# Minibinder replacements against an AraC-type domain protein

The target was an AraC-type arabinose-binding/dimerisation domain-containing protein from Acidobacteriota.

Target sequence: MRSAAQSPFKVTHGAWGGLRPTELGERIQLRHLRGGASQACWLTMGAGSKVSTPGVAAECIVTVIEGRLTCLVLGNELQLLPTHHALIPPHVPFLLRAAGRTSATVLLHCSSTLPEWPELQAE

Starting binder: MSKIEKELKKAVKDFEKKNKDLYVKFYSQPGELFTIPVYRKDNKKKAVYSAAIYIDEKGKYKQESKAYKNKKSKKAVKKLDKKLEKIVKKHQ

Structure prediction before any mutation:
């Protein structure tokens, strides 16, 4: 009998700063936390930088942690401040811009485990 | 399935037949929200085009699209964008 698949789940914890960043473009870093049924991305964006996506495979919650964010989606131009959020339907394209003269920090959360989440593309 | 959805799906299928190096996903959601990302088969991690077709607050179909920078697929996605636009205009 092969028993390698019986590892128990356990609680994990840490700080976002402890995760390895991926450079998405100049002054844009992505930190990815993936669980069994959900995933999140910690996105740091230098002032004026932009990222876009053709859509996420599940509902996406965009939460602003720091700075000011402009979110363009389905004809809407949303101005989001820290603690503000946007709930975006699955597969809907959107664009995020670090607005103003400061950087922005954004948390993107989705319940999907799809391997290519979130398909963010630097502008 | 609505008439506009059938025409959009046909346009996407025809596009894939003519462009064997491209891969298209068609998503349909309640309320007549259609989203159409396009990828190259040799790089499915970055879209080369995306479109959203939806009903605005006035009850009219709107098309929003974006062509991502890609030299090899630029002409093809422009043709798709125009074909989708014609379908959207037909169903106003």
């Amino acid at each position: 009998m092969r028993s390698a698949a019986q590892s128990p789940f356990k609680v994990t914890h840490g700080a976002w700063g402890g995760l390895r960043p991926t450079e998405l473009g100049e002054r844009i870093q992505l930190r990815h936390l993936r669980g069994g049924a959900s995933q999140a991305c910690w996105l740091t964006m230098g002032a004026g930088s932009k990222v876009s996506t053709p859509g996420v495979a599940a509902e996406c919650i965009v939460t602003v942690i720091e700075g000011r964010l402009t979110c363009l989606v389905l004809g809407n131009e949303l101005q989001l401040l820290p603690t503000h959020h946007a709930l975006i339907p699955p597969h809907v394209p959107f664009l995020l811009r670090a607005a103003g003269r400061t950087s922005a920090t954004v948390l993107l959360h989705c319940s999907s485990t799809l391997p290519e989440w979130p398909e963010l593309q630097a502008e | 399935m609505s008439k506009i959805e059938k025409e959009l799906k046909k346009a996407v299928k025809d596009f894939e037949k003519k462009n064997k190096d491209l891969y298209v996903k068609f998503y349909s959601q309640p309320g007549e929200l259609f989203t159409i990302p396009v990828y190259r088969k040799d790089n499915k991690k970055k879209a080369v085009y995306s479109a959203a077709i939806y009903i605005d607050e006035k009850g009219k179909y709107k098309q929003e699209s974006k062509a991502y920078k890609n030299k090899k697929s630029k002409k093809a996605v422009k043709k798709l964008d125009k074909k989708l636009e014609k379908i959207v205009k037909k169903h106003q």

Every structure and binding effect described here was predicted by computation rather than measured.

## Q29Y

The replacement Q29Y, in the binder's first strand, was disfavored by the calculation relative to the starting design. Q29 had rested against target P90 and hydrogen-bonded to its backbone, whereas the tyrosine mutant could not be placed reliably on the target. A slender, flexible amide may reach that backbone more easily than a ring. The starting design remained the template, the best design so far and the basis for the next mutant.

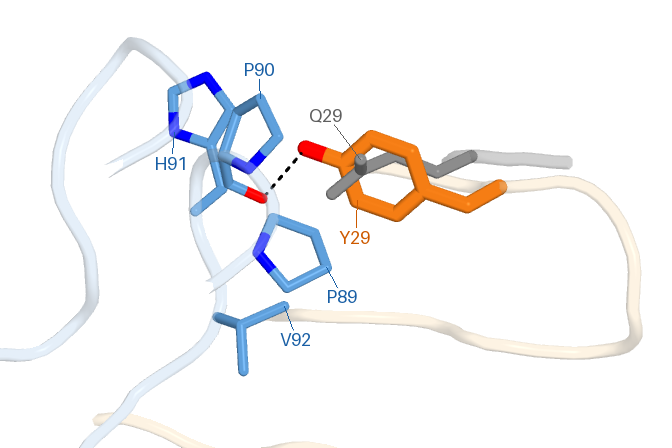
Q29Y beside target P89, P90, H91 and V92, with the old side chain gray, the new one orange and the target's residues blue. These views use one predicted model apiece and draw its polar contacts as dashes; the text goes by what most predictions agree on, which may be fewer bonds.

## S50F

The calculation disfavored S50F, in the third strand, and the template was kept. Serine had fitted against target P54 and P93. With phenylalanine, no dependable binding arrangement emerged. Aromatic rings often pack well on prolines, but there may have been too little room here.

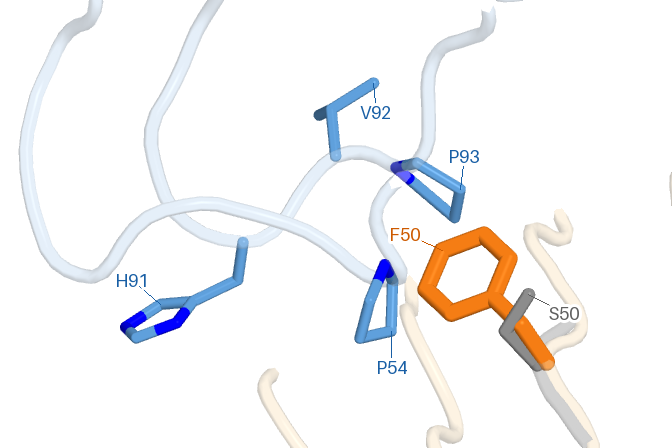
S50F laid onto the template's pose, with target P54, H91, V92 and P93.

## A52E

A52E, further along the third strand, was strongly disfavored and was discarded. The alanine methyl group had lain against target P93, while the mutant's position on the target was uncertain. Glutamate probably brought too much bulk and charge to a close, nonpolar contact.

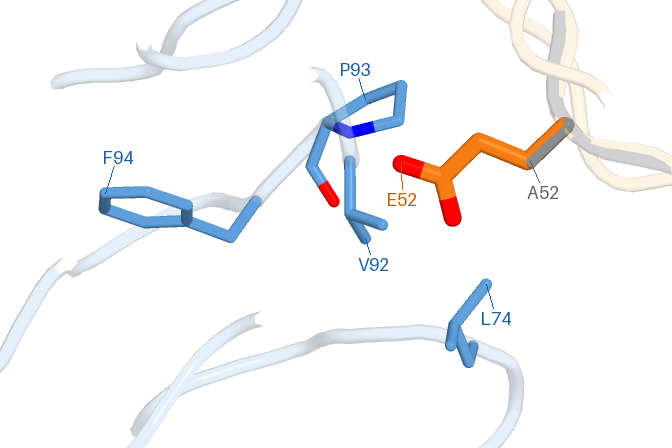
A52E superimposed on the template's pose, with target L74, V92, P93 and F94.

## K66W

In the fourth strand, K66W was favored by the calculation. Lysine had formed a salt bridge with target E123, and tryptophan instead packed against target L72, P93 and L95. Covering this hydrophobic patch with a broad ring was apparently worth more than the charge pair. This mutant became the template.

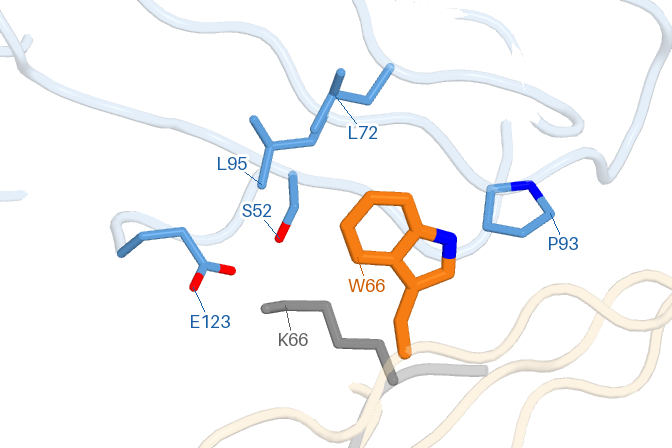
K66W with target S52, L72, P93, L95 and E123.

## S50G

Made on the K66W template, S50G was strongly disfavored and was not kept. Serine had contacted target P54 and P93, but glycine only grazed P54. Binder T35 also lost target V92, and W66 lost target L72 and L95. New contacts from binder P37, Y39 and K45 to target P54, E119 and E116, respectively, did not compensate. Removing the side chain may have loosened the surrounding hydrophobic packing in this template.

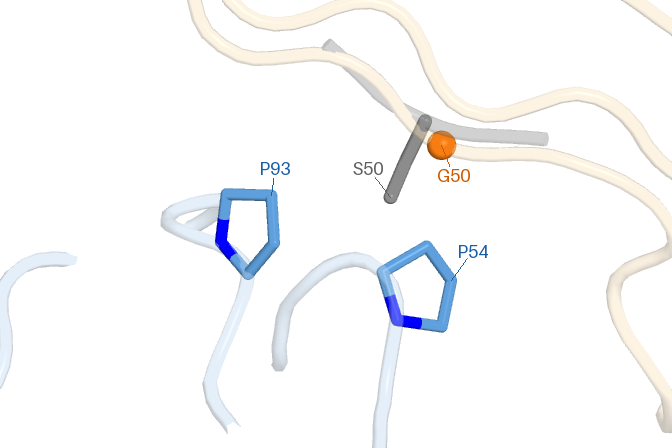
S50G with target P54 and P93.

## T35V

The calculation strongly disfavored T35V, in the second strand, so threonine stayed. T35 had packed along target H91, V92 and P93 and hydrogen-bonded to the H91 backbone. The valine mutant yielded no trustworthy complex. Valine has nearly the same shape but lacks the hydroxyl, which suggested that the hydrogen bond mattered in this template.

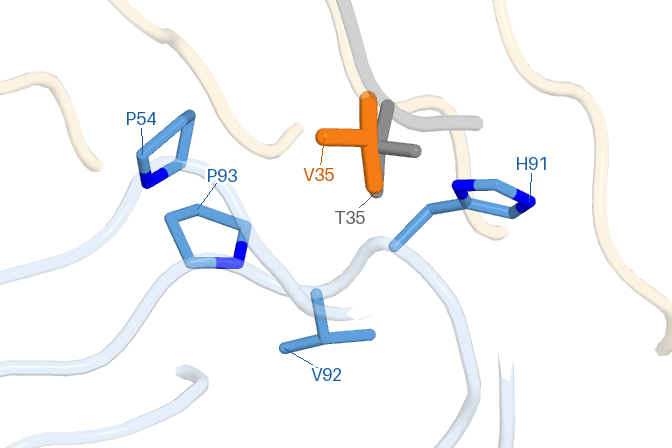
T35V with target P54, H91, V92 and P93.

## T35Y

T35Y, at the same position, was also strongly disfavored and was dropped. Threonine's close fit against target H91 to P93 gave way to an uncertain placement of the binder. Tyrosine has a hydroxyl, but carries it at the end of a large ring, probably too far out to substitute.

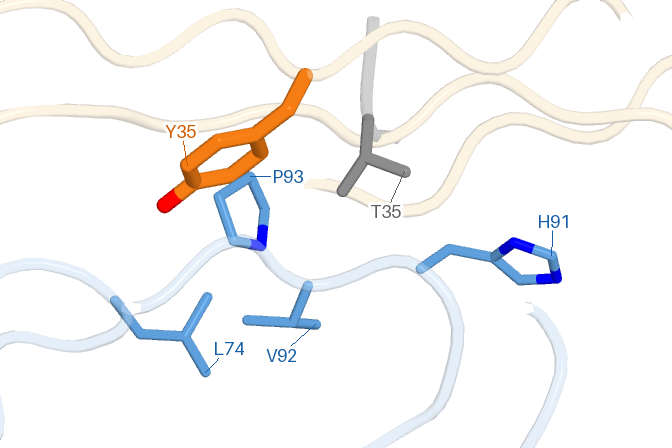
T35Y with target L74, H91, V92 and P93.

## Y68R

Y68R, in the loop after the fourth strand, was strongly favored by the calculation. Tyrosine had only brushed the target, around P54, P93 and Q121, whereas arginine formed a salt bridge with target E119.

The binder also shifted. Its L33 gained packing against target P89 and V92, and its A47 backbone hydrogen-bonded to target E119. Binder T35 lost its hydrogen bond to the target H91 backbone, while S50 and W66 lost packing against target P93 and L72, respectively. The benefit may therefore have come from both the charge pair and the new pose. The template now carried K66W and Y68R.

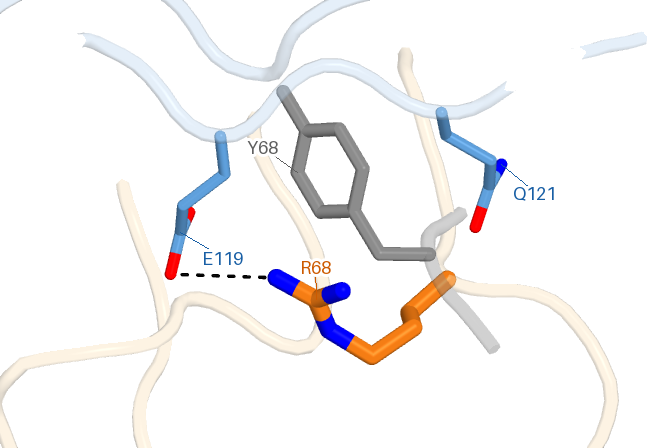
Y68R with target E119 and Q121, the old binder laid onto the new pose.

## P37K

The calculation was essentially indifferent to P37K, in the second strand. Proline had scarcely reached target H91. Lysine lay against target P54, G55 and H91, hydrogen-bonding to H91 and the G55 backbone. The contacts alone did not explain why this brought no gain, and the template was unchanged.

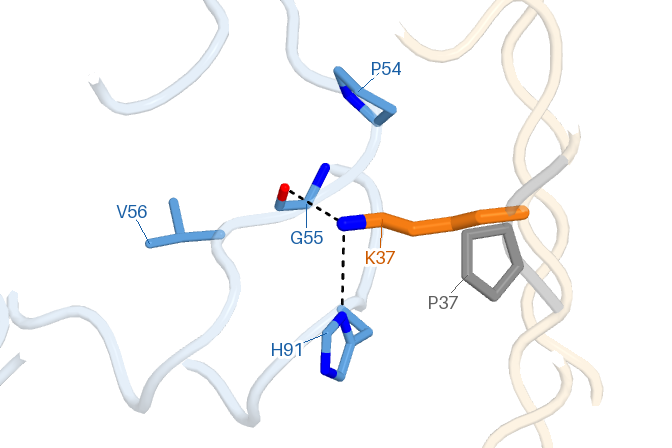
P37K with target P54, G55, V56 and H91.

## W66H

W66H, in the fourth strand, was strongly disfavored. In the shifted template, tryptophan had hydrogen-bonded to target S52 and covered S52, T53, P54 and Q121. Histidine still packed on target S52 to P54 and reached P93, but lost the hydrogen bond and the Q121 contact.

The backbones of binder A67 and K69 also lost their hydrogen bonds to target Q121, although R68 gained packing nearby. The larger indole ring may have helped hold this binder segment against the target's C-terminal tail. Tryptophan was retained.

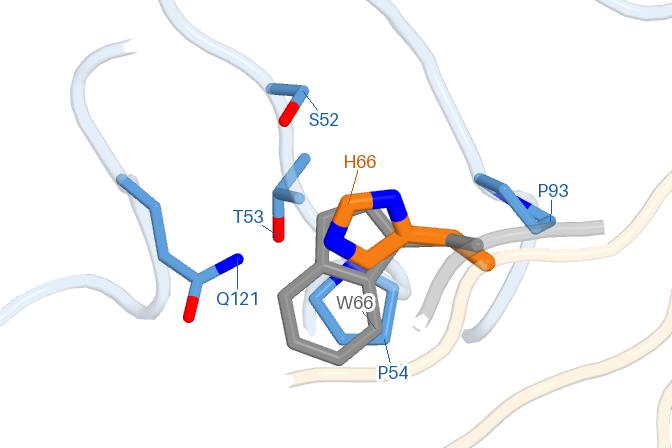
W66H with target S52, T53, P54, P93 and Q121.

## Q29Y with K66W and Y68R

Repeated on the current template, Q29Y was again disfavored and set aside. This time tyrosine packed on target P90 and hydrogen-bonded to target H91, but glutamine's hydrogen bond to the P90 backbone was gone. Both Q29Y mutants were consistent with a preference for that backbone interaction.

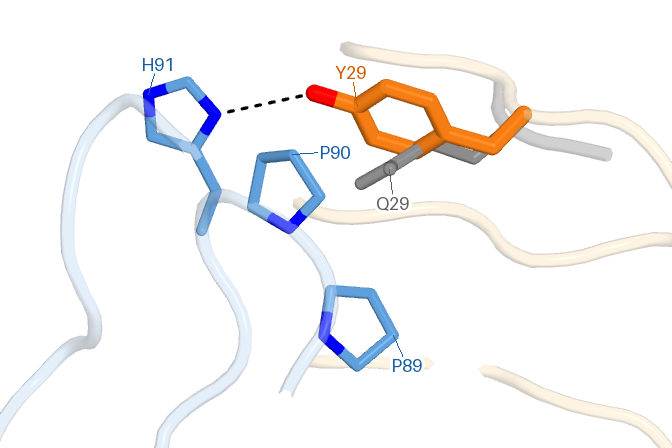
Q29Y with target P89, P90 and H91.

## S50G with K66W and Y68R

On this template, S50G was neither favored nor disfavored, and serine stayed. S50 had packed on target P54 and hydrogen-bonded to its backbone, while glycine merely skimmed target P93. Those losses did not explain the neutral result. The contrast with the earlier S50G mutant suggested that the pose adopted with R68 depended less on serine.

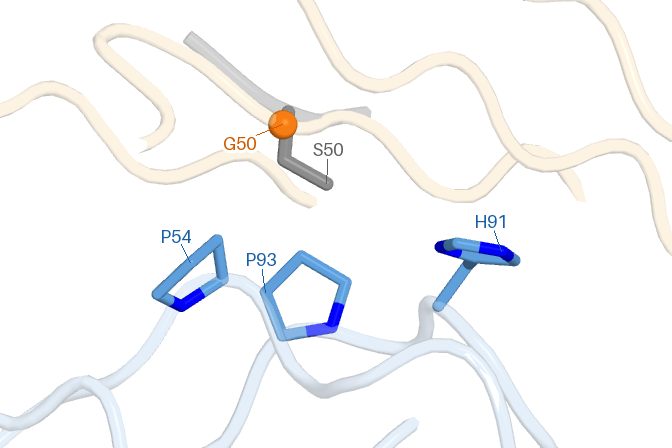
S50G with target P54, H91 and P93.

## H91N

Replacing the binder's own H91, in its second helix, with asparagine made little difference to the calculation. Neither side chain kept a steady contact with the target, which probably accounted for the result. The template kept histidine.

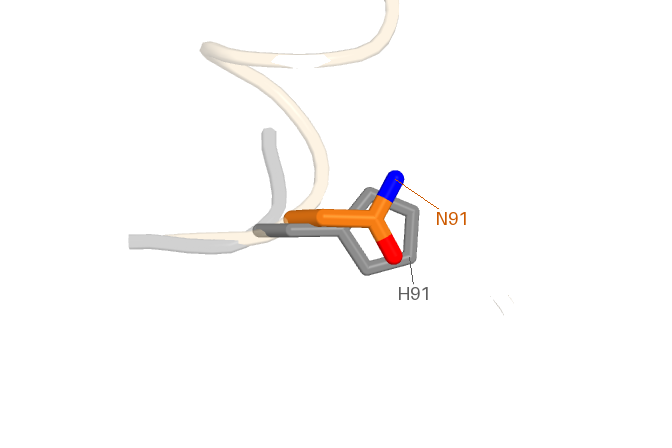
Binder H91N, with no target residue close enough to be drawn.

## K45N

K45N, in the loop between the second and third strands, came out about neutral and was not adopted. Lysine had leaned on target E116, and asparagine leaned on neighboring P115 instead, apparently an even exchange.

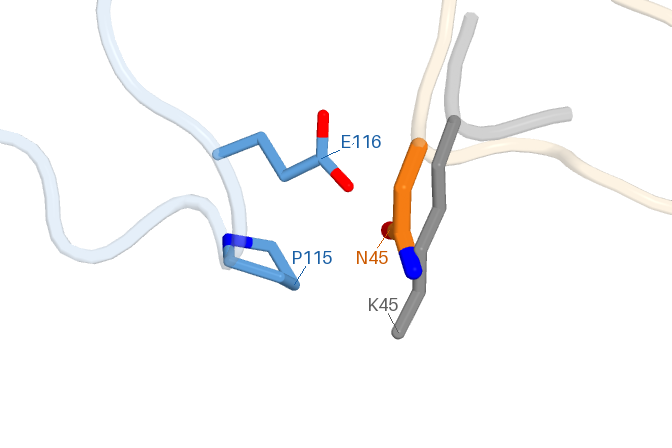
K45N with target P115 and E116.

## A52K

The calculation strongly disfavored A52K, in the third strand, and the template kept alanine. A52 had sat against target P93, but the lysine mutant found no reliable placement on the target. Since glutamate had fared similarly on the starting design, the likely problem was a long, charged side chain in a tight nonpolar spot, whatever the sign of its charge.

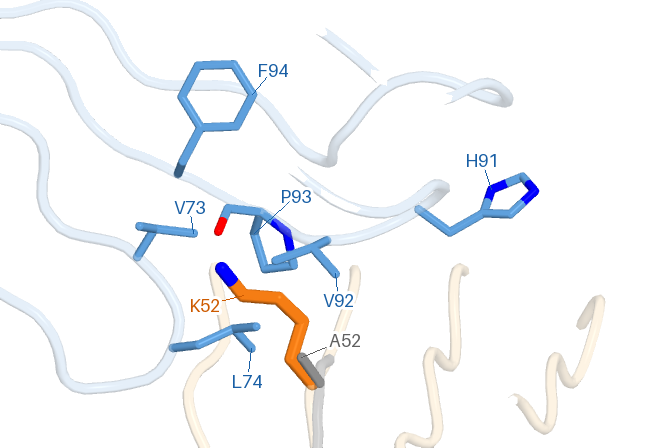
A52K laid onto the template's pose, with target V73, L74, H91, V92, P93 and F94.

## A47N, E64S and A67S

A mutant combining A47N, in the loop before the third strand, with E64S and A67S, in the fourth strand, was favored by the calculation. N47 preserved alanine's packing on target P54 and its backbone hydrogen bond to target E119, and added packing against E119. E64 had contacted target L74 and hydrogen-bonded to the L74 and G75 backbones, whereas S64 only lightly touched target P93. S67 maintained alanine's backbone hydrogen bond to target Q121.

The added packing may have helped, as may removing a negative charge from a binder that engaged an acidic tail. No replacement was tested alone, so none could be given the credit. All were carried forward.

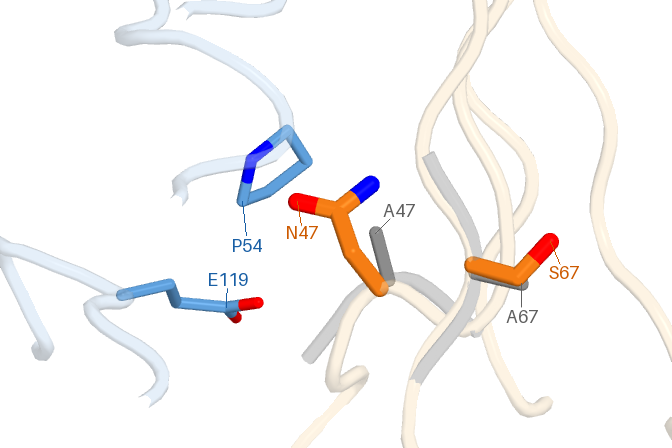
A47N and A67S with target P54 and E119.

## The final design

The last mutant, carrying A47N, E64S, K66W, A67S and Y68R, was the best overall. The calculation strongly favored it over the starting design, and its interface was predicted with confidence.

Final binder: MSKIEKELKKAVKDFEKKNKDLYVKFYSQPGELFTIPVYRKDNKKKNVYSAAIYIDEKGKYKQSSWSRKNKKSKKAVKKLDKKLEKIVKKHQ

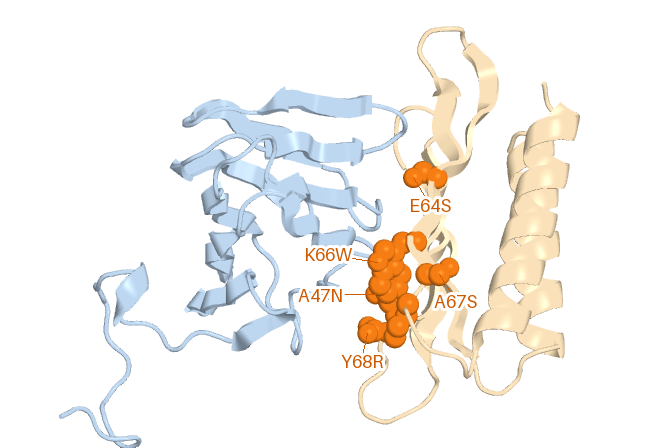
The whole final complex, with the target pale blue, the binder pale orange and side chains that differ from the start as orange spheres.

## What this target wants from a binder

The predictions favored a large aromatic side chain at binder position 66, where tryptophan spanned target S52 to P54, P93 and Q121 and hydrogen-bonded to S52. At position 68 they favored a positive arginine, paired with target E119. Around these, the backbones of binder N47, S67 and K69 hydrogen-bonded to the target's tail, and K69 formed a salt bridge with target E123.

Against target P90 to P93, the predictions favored glutamine at binder position 29, a compact, hydroxyl-bearing threonine at 35 and a small alanine at 52. Binder Y27, L33 and Y54 supplied aromatic or aliphatic packing around target H91, P89, V92 and L74, though they were never varied. Position 50 suited a small residue, with glycine tolerated only after Y68R. Binder positions 37, 45 and 91 were indifferent to the replacements tried.

The choices to avoid, by these predictions, were bulky rings at binder positions 29, 35 and 50, valine at 35, histidine at 66, and long side chains of either charge at 52.